How does a binder grip a surface where charged side chains sit beside bare backbone? This site on a ribbon-helix-helix domain-containing protein from Azospirillum lipoferum mixes arginines, histidines and a glycine on its strands, with a helix alongside. The binder is a nanobody. All structures and binding outcomes here come from computation, not measurement.

Target: MKSSIVPVLCPAHQRLHHRVVIAGRHTGMALEAAFWRALRDIAVREGTTVDALCTDINRRRGSAPLPTSVRVFVVSYYRQATPALQTNSASDSASLSQDLLKEALEAMIQPDTPISGKHH

Starting nanobody: DVQLVESGGGLVQPGGSLRLSCAYSGSTSSIVFMDWYRQAPGKERELVAGINLIDPEYADSTNYADSVKGRFTISRDSAKNTVYLQMNSLKPEDTAVYYCNANAFRGDYSYDYWGQGTQVTVSS

Modelled complex:
Amino acid sequence: MKSSIVPVLCPAHQRLHHRVVIAGRHTGMALEAAFWRALRDIAVREGTTVDALCTDINRRRGSAPLPTSVRVFVVSYYRQATPALQTNSASDSASLSQDLLKEALEAMIQPDTPISGKHH
Amino acid sequence: DVQLVESGGGLVQPGGSLRLSCAYSGSTSSIVFMDWYRQAPGKERELVAGINLIDPEYADSTNYADSVKGRFTISRDSAKNTVYLQMNSLKPEDTAVYYCNANAFRGDYSYDYWGQGTQVTVSS
Repeated sequence: MKSSIVPVLCPAHQRLHHRVVIAGRHTGMALEAAFWRALRDIAVREGTTVDALCTDINRRRGSAPLPTSVRVFVVSYYRQATPALQTNSASDSASLSQDLLKEALEAMIQPDTPISGKHH
Repeated sequence: DVQLVESGGGLVQPGGSLRLSCAYSGSTSSIVFMDWYRQAPGKERELVAGINLIDPEYADSTNYADSVKGRFTISRDSAKNTVYLQMNSLKPEDTAVYYCNANAFRGDYSYDYWGQGTQVTVSS
């Protein structure tokens, strides 16, 4: 894993440029900080690297642009991680949606919390 | 289009120093990364050092191959549209053609432009 991919106190929508290695070739890609953080988090959880994820995504993207395919991948990953959000159960969806929507909307306007964010 | 002109290569003894320069011109506002690559005879071209020209306030604005860390330094002079590679403590294995690369963005994806290369030879 390369150094920190998302800087301290970077707004979630801040466009950041990084090099990724796709099958041995360096390429530049620009994504919002939220997506770079998600890629890093997924890579850590899955025991892999951002470069390896991007290589797998690139192999599967067909004619779609790589940055677009990365964003779709991130959304798809988290959708699979929350099975309750994929059911049509009204009670499950209603409970999760109320807190999640507010938190998601607020996260759009706040910078990411640094390492001390565990304490608020 | 982006144009790149390298200079500063030459013959130097082991332990010596050289500074390579890469002057960039043309559509320079689209350039985000400037990199130095090298290619030794019979080997594949490898990344040596890189610098992010757009996000200098963030961590990881520069990066280096492990083989050159502590010996080489990439830097820039934005007023002169020039990127430098200071090479210290040179070793025979640093002998290669050094290429400047500009990674320019159109939207969220980038394109590469290459210089013609400058020879560095480290020999006693």

Numbering runs sequentially along each chain, not by an antibody scheme. At the start, the binder's CDR1 loop lays F33 across target H17, H18 and R19, and pairs D35 with that arginine. From CDR3, F105 covers a strand patch while D108 forms salt bridges with target R15 and R71. Each step edits the best nanobody so far, called the parent.

Problem: True or false: V32T/F105G weakens predicted binding.

Solution: False; it barely shifts, and the parent stays. T32 meets target H17 as valine did, while glycine gives up the ring's contacts with target H17, G28, M29 and A30. New packing by binder F33, I54 and D108 may compensate.

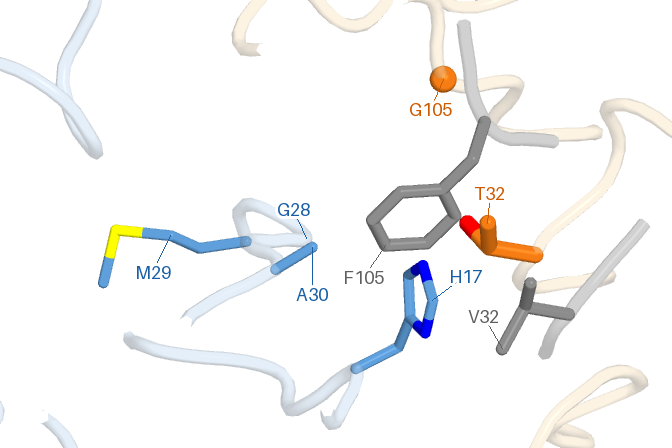
V32T and F105G near target H17, G28, M29 and A30, with old side chains gray, new ones orange and target residues blue. Each close-up shows one of several predicted models, with close polar atoms joined by dashes; the discussion ignores those that don't recur across predictions.

Problem: Does M34Y/D35E bring stronger binding than the parent's?

Solution: No, predicted binding weakens sharply. In the parent, M34 grazes target R19 and D35 forms a salt bridge with it. The variant cannot be placed reliably, so blaming the bulky ring or the longer acid would be guesswork.

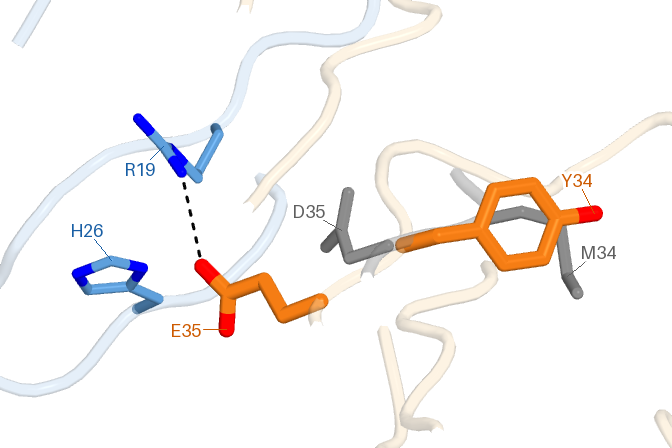
M34Y and D35E beside target R19 and H26.

Problem: Estimate whether I51Y/N103Q improves, impairs or maintains binding.

Solution: It likely improves, and both edits carry forward. Position 51 in CDR2 only brushes target R19 either way. In CDR3, N103 hardly reached target G28, whereas Q103 packs there and hydrogen-bonds to its backbone and to target T27. Glutamine's extra reach plausibly helps, though binder D108 also trades its salt bridge to target R15 for contacts with P65 and T68.

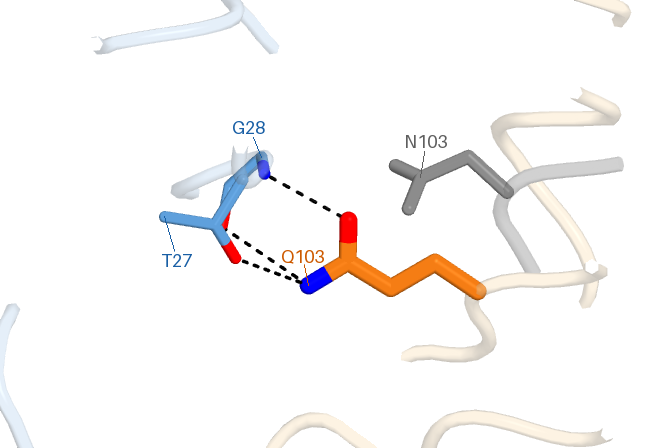
N103Q beside target T27 and G28.

Problem: What happens to binding in the F33Y/E57W variant?

Solution: It is predicted to go down. Y33 hydrogen-bonds to the backbone of target H17 and H18, and W57 finds new contacts around target P7, Q14 and L16. But the pose shifts and binder Q103 loses its hydrogen bonds, which may outweigh those gains.

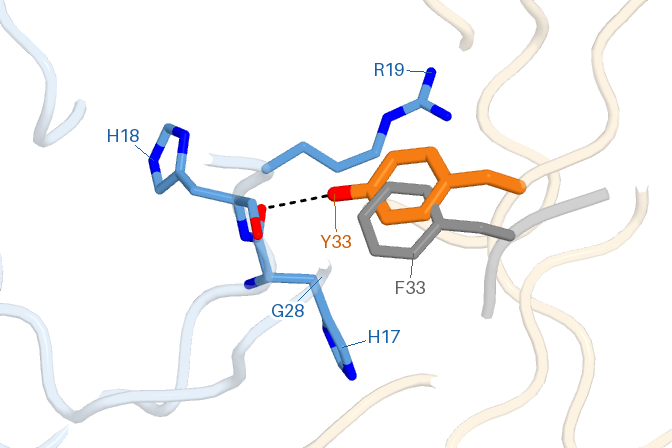
F33Y among target H17, H18, R19 and G28.

Problem: Could N52L/D108Y give the binder a tighter hold?

Solution: No, the modelled hold is looser. Position 52 stays peripheral. Y108 packs broadly and hydrogen-bonds to target E32, but surrenders aspartate's salt bridge to target R71 and hydrogen bond to T68. Binder G107 also lets go of target R15. Charge pairing may suit this helix better than bulk.

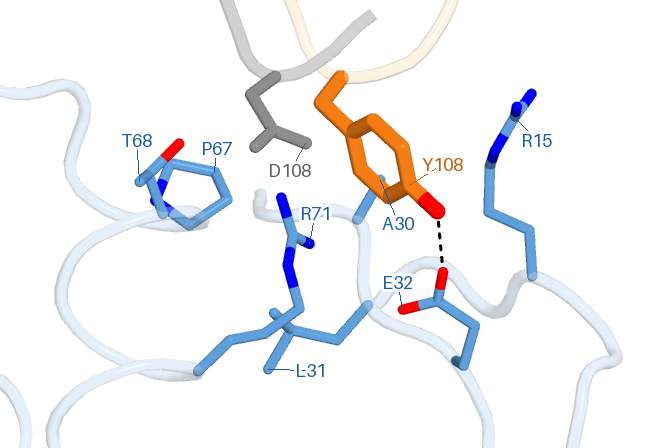
D108Y with target R15, E32, P67, T68 and R71.

Problem: True or false: E57W/A59I makes a weaker binder.

Solution: False; computed binding hardly moves, so neither edit is kept. These CDR2 positions had little contact before. Now both lie against target P7 and L16 and their neighbours, and the contacts do not explain why this added packing earns nothing.

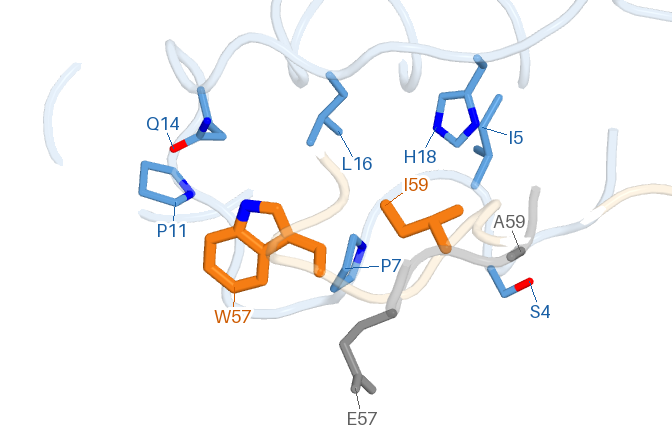
E57W and A59I near target I5, P7, Q14 and L16, with the old binder laid onto the new pose.

Problem: Does Y51I/N52G strengthen binding?

Solution: No; predicted binding matches the parent, which stays. The I51 backbone gains a hydrogen bond to target R19, G52 remains marginal, and binder D55 engages target H17. The flexibility of glycine might offset these additions.

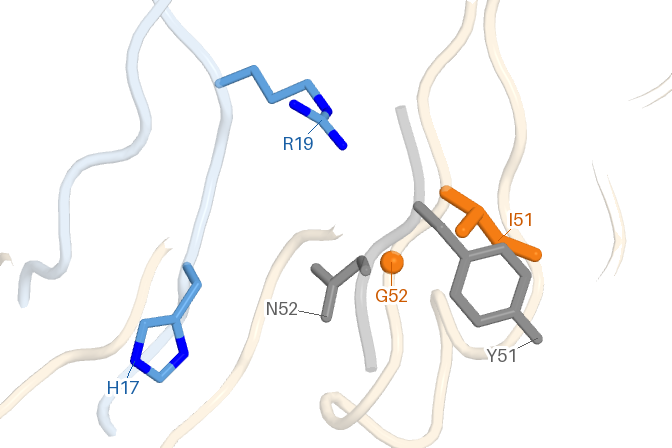
Y51I and N52G beside target H17 and R19.

Problem: Is S30G/D112N expected to improve, impair or maintain binding?

Solution: It is expected to improve it, and this becomes the parent. Neither position 30 in CDR1 nor 112 in CDR3 touches the target consistently, before or after, so contacts offer no explanation. Loop shape or overall charge could be involved.

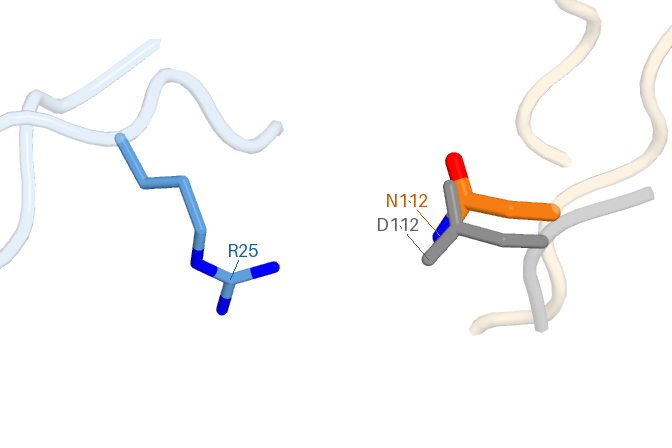
D112N with target R25.

Problem: What happens to binding with Y51I/R106V?

Solution: It likely stays put, and so does the parent. Either residue at 51 merely skims target R19, and neither at 106 has a lasting partner. A new hydrogen bond from binder N63 to target R19 brings no evident benefit.

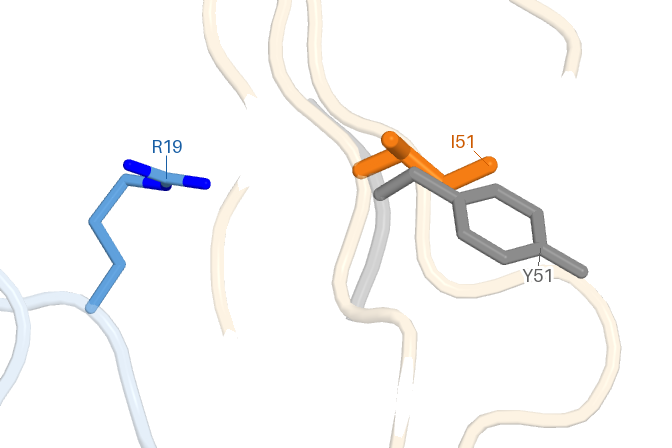
Y51I beside target R19.

Problem: Could Q103H/D108Y tighten the hold?

Solution: No, the predicted hold is far looser, with no dependable placement of the binder. The edits replace both the amide that bonds to target T27 and G28 and the acid that pairs with target R71. Disturbing both CDR3 anchors together is probably too much.

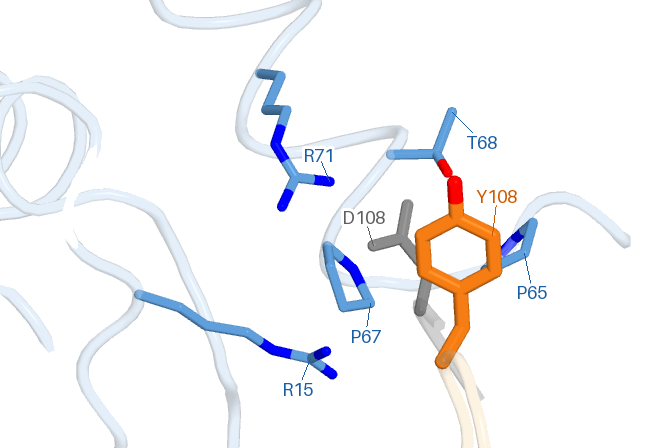
D108Y near target R15, P65, P67, T68 and R71.

Problem: True or false: Y51R/F105R weakens binding.

Solution: True, and the predicted loss is large. The binder's position becomes uncertain, so new contacts cannot be read. Arginine is presumably a poor substitute for the ring lying over target G28, M29 and A30, and both edits bring positive charge toward an arginine-rich surface.

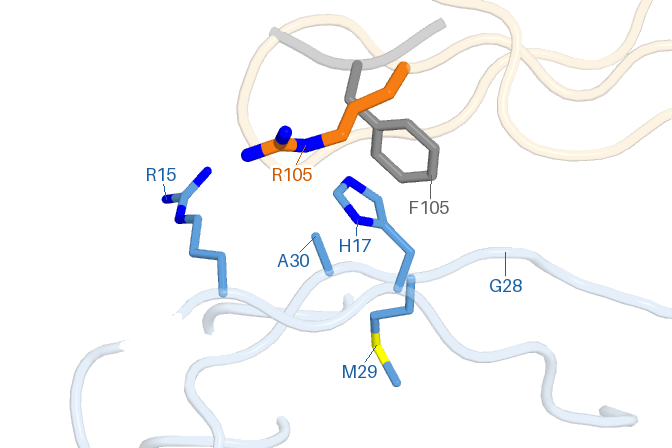
F105R with target R15, H17, G28, M29 and A30.

Problem: Does Q103E/S110D bind more strongly than the parent?

Solution: No, computed binding weakens. E103 keeps a hydrogen bond to the backbone of target G28 but loses the one to T27, while D110 only just reaches those residues. Binder F105 also slips off target A30. Glutamate has glutamine's length but lacks its hydrogen-bond donor, which may matter here.

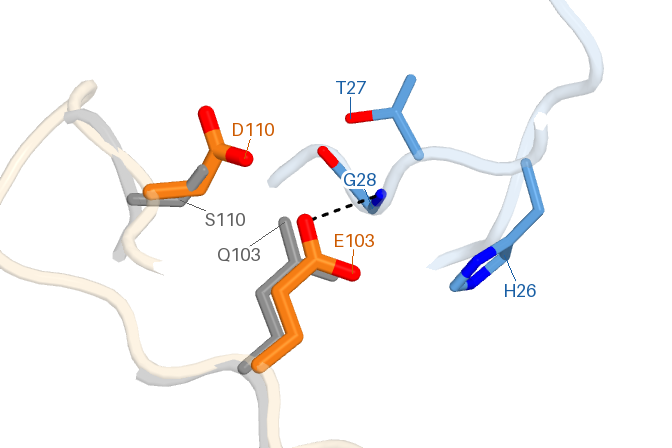
Q103E and S110D along target H26, T27 and G28.

Problem: Estimate whether D35N/Q103L improves, impairs or maintains binding.

Solution: It likely impairs it. N35 still hydrogen-bonds to target R19, but without the charge for a salt bridge. L103 rests against target T27 and G28 with no polar group to bond to them. Each edit preserves contact while giving up polar chemistry, and either could be responsible.

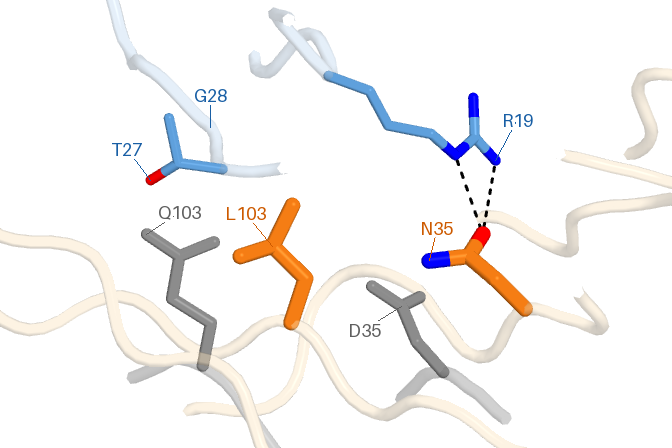
D35N and Q103L with target R19, T27 and G28.

Problem: What happens to binding in the D55L/S110D variant?

Solution: It is predicted to go up, and both edits are adopted. Position 55 has no stable target partner before or after, and D110 just brushes target T27. Nearby in CDR2, I54 settles against target H17 while Y58 leaves target L16. A subtle loop adjustment is possible, but the contacts give no clear cause.

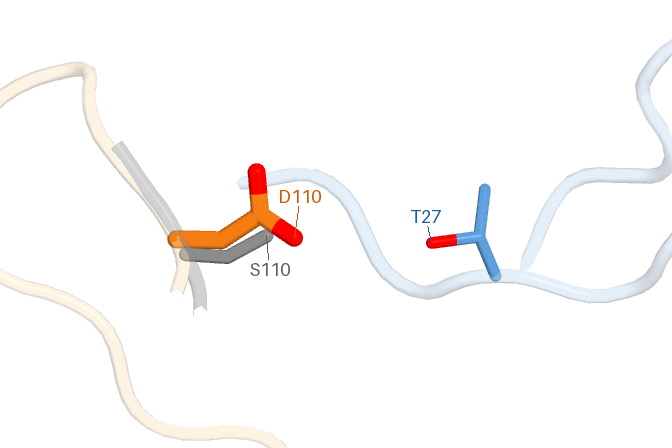
S110D beside target T27.

Problem: Could G30S/Q103L give a firmer grip?

Solution: No, the modelled grip loosens. Position 30 remains out of contact. L103 touches target T27 but forfeits glutamine's hydrogen bonds, and binder F33, N63 and F105 each lose some packing. This again suggests that 103 needs its amide, although restoring S30 may contribute.

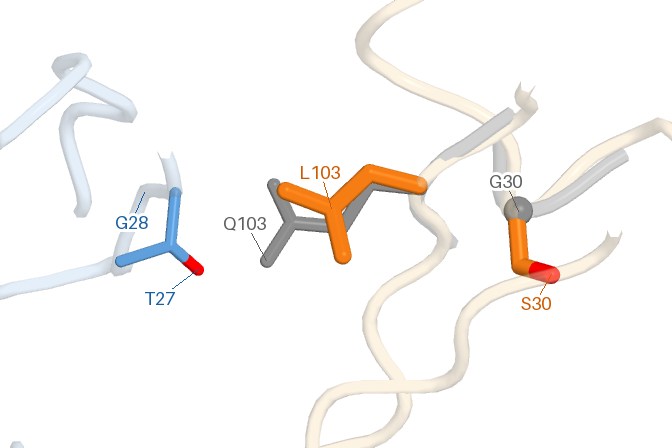
G30S and Q103L with target T27 and G28.

Problem: True or false: Y51I/F105D makes a weaker binder.

Solution: True; predicted binding falls steeply, and no trustworthy arrangement emerges. Y51I was tolerated in earlier pairs, so suspicion falls on putting a small, water-loving acid where phenylalanine covered target H17, G28, M29 and A30.

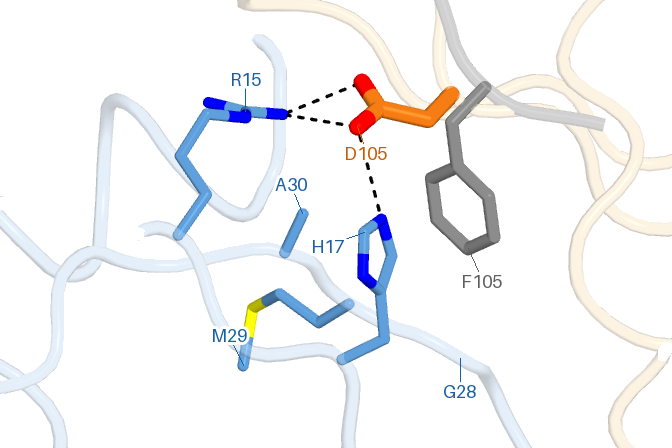
F105D near target R15, H17, G28, M29 and A30.

Problem: Does Y51I/F105G bring stronger binding?

Solution: No, computed binding is far weaker, and the pose is unresolved. Losing the ring over target G28 and its neighbours is the likeliest cause. Yet F105G was tolerated in the first step, so its cost appears to depend on the rest of the binder.

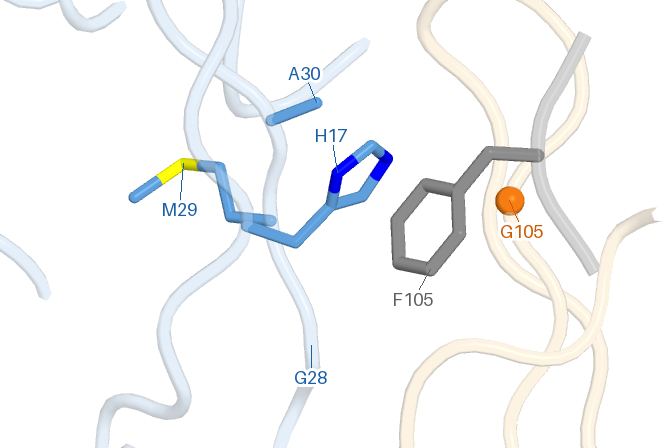
F105G beside target H17, G28, M29 and A30.

Problem: Should D35Y/I54Q improve, impair or maintain binding?

Solution: It is predicted to impair it severely. Y35 leans on target R19 and hydrogen-bonds to the backbone of target G28, but the salt bridge is gone. Q54 loses isoleucine's contact with target H17, and binder F105 leaves target A30. The new contacts apparently cannot repay these losses.

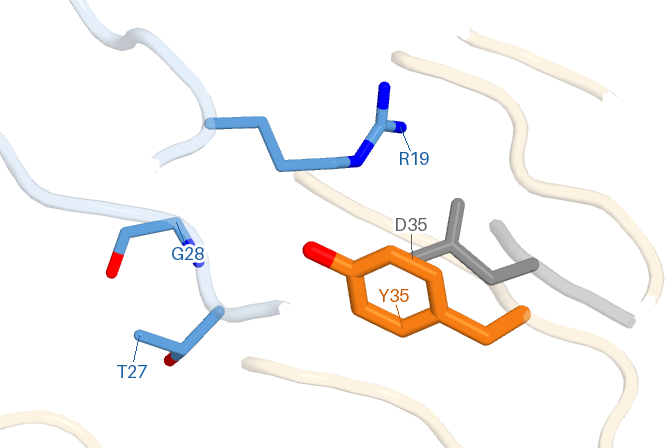
D35Y with target R19, T27 and G28.

The best design carries S30G/I51Y/D55L/N103Q/S110D/D112N. It is predicted to bind far better than the start, with a confidently modelled interface.

Final nanobody: DVQLVESGGGLVQPGGSLRLSCAYSGSTSGIVFMDWYRQAPGKERELVAGYNLILPEYADSTNYADSVKGRFTISRDSAKNTVYLQMNSLKPEDTAVYYCNAQAFRGDYDYNYWGQGTQVTVSS

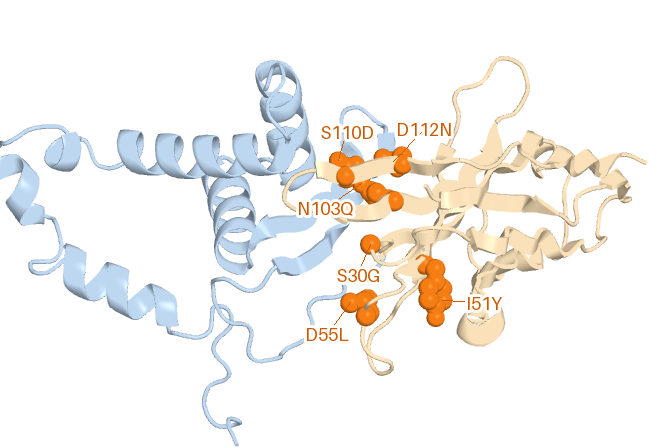
The final complex, with the target pale blue, the binder pale orange and side chains that differ from the start as orange spheres.

The predictions favor a binder with acids facing the target's arginines: D35 for target R19, and D108 for target R71 and nearby T68. They favor phenylalanines over the strands, with F33 across target H17 to R19 and F105 across target G28 to A30. At binder position 103, they prefer glutamine, whose amide reaches target T27 and the G28 backbone. Binder V32 and I54 add nonpolar support at target H17, as framework L47 does at target H26. The other retained edits came in pairs and make little contact, so their individual worth is unknown.

The predictions argue against replacing either anchoring acid, placing a charge at 105, removing that ring from the improved binder, or exchanging Q103 for leucine or glutamate. Extra packing from CDR2 is no guarantee of a gain, especially when the existing hydrogen bonds are lost along the way.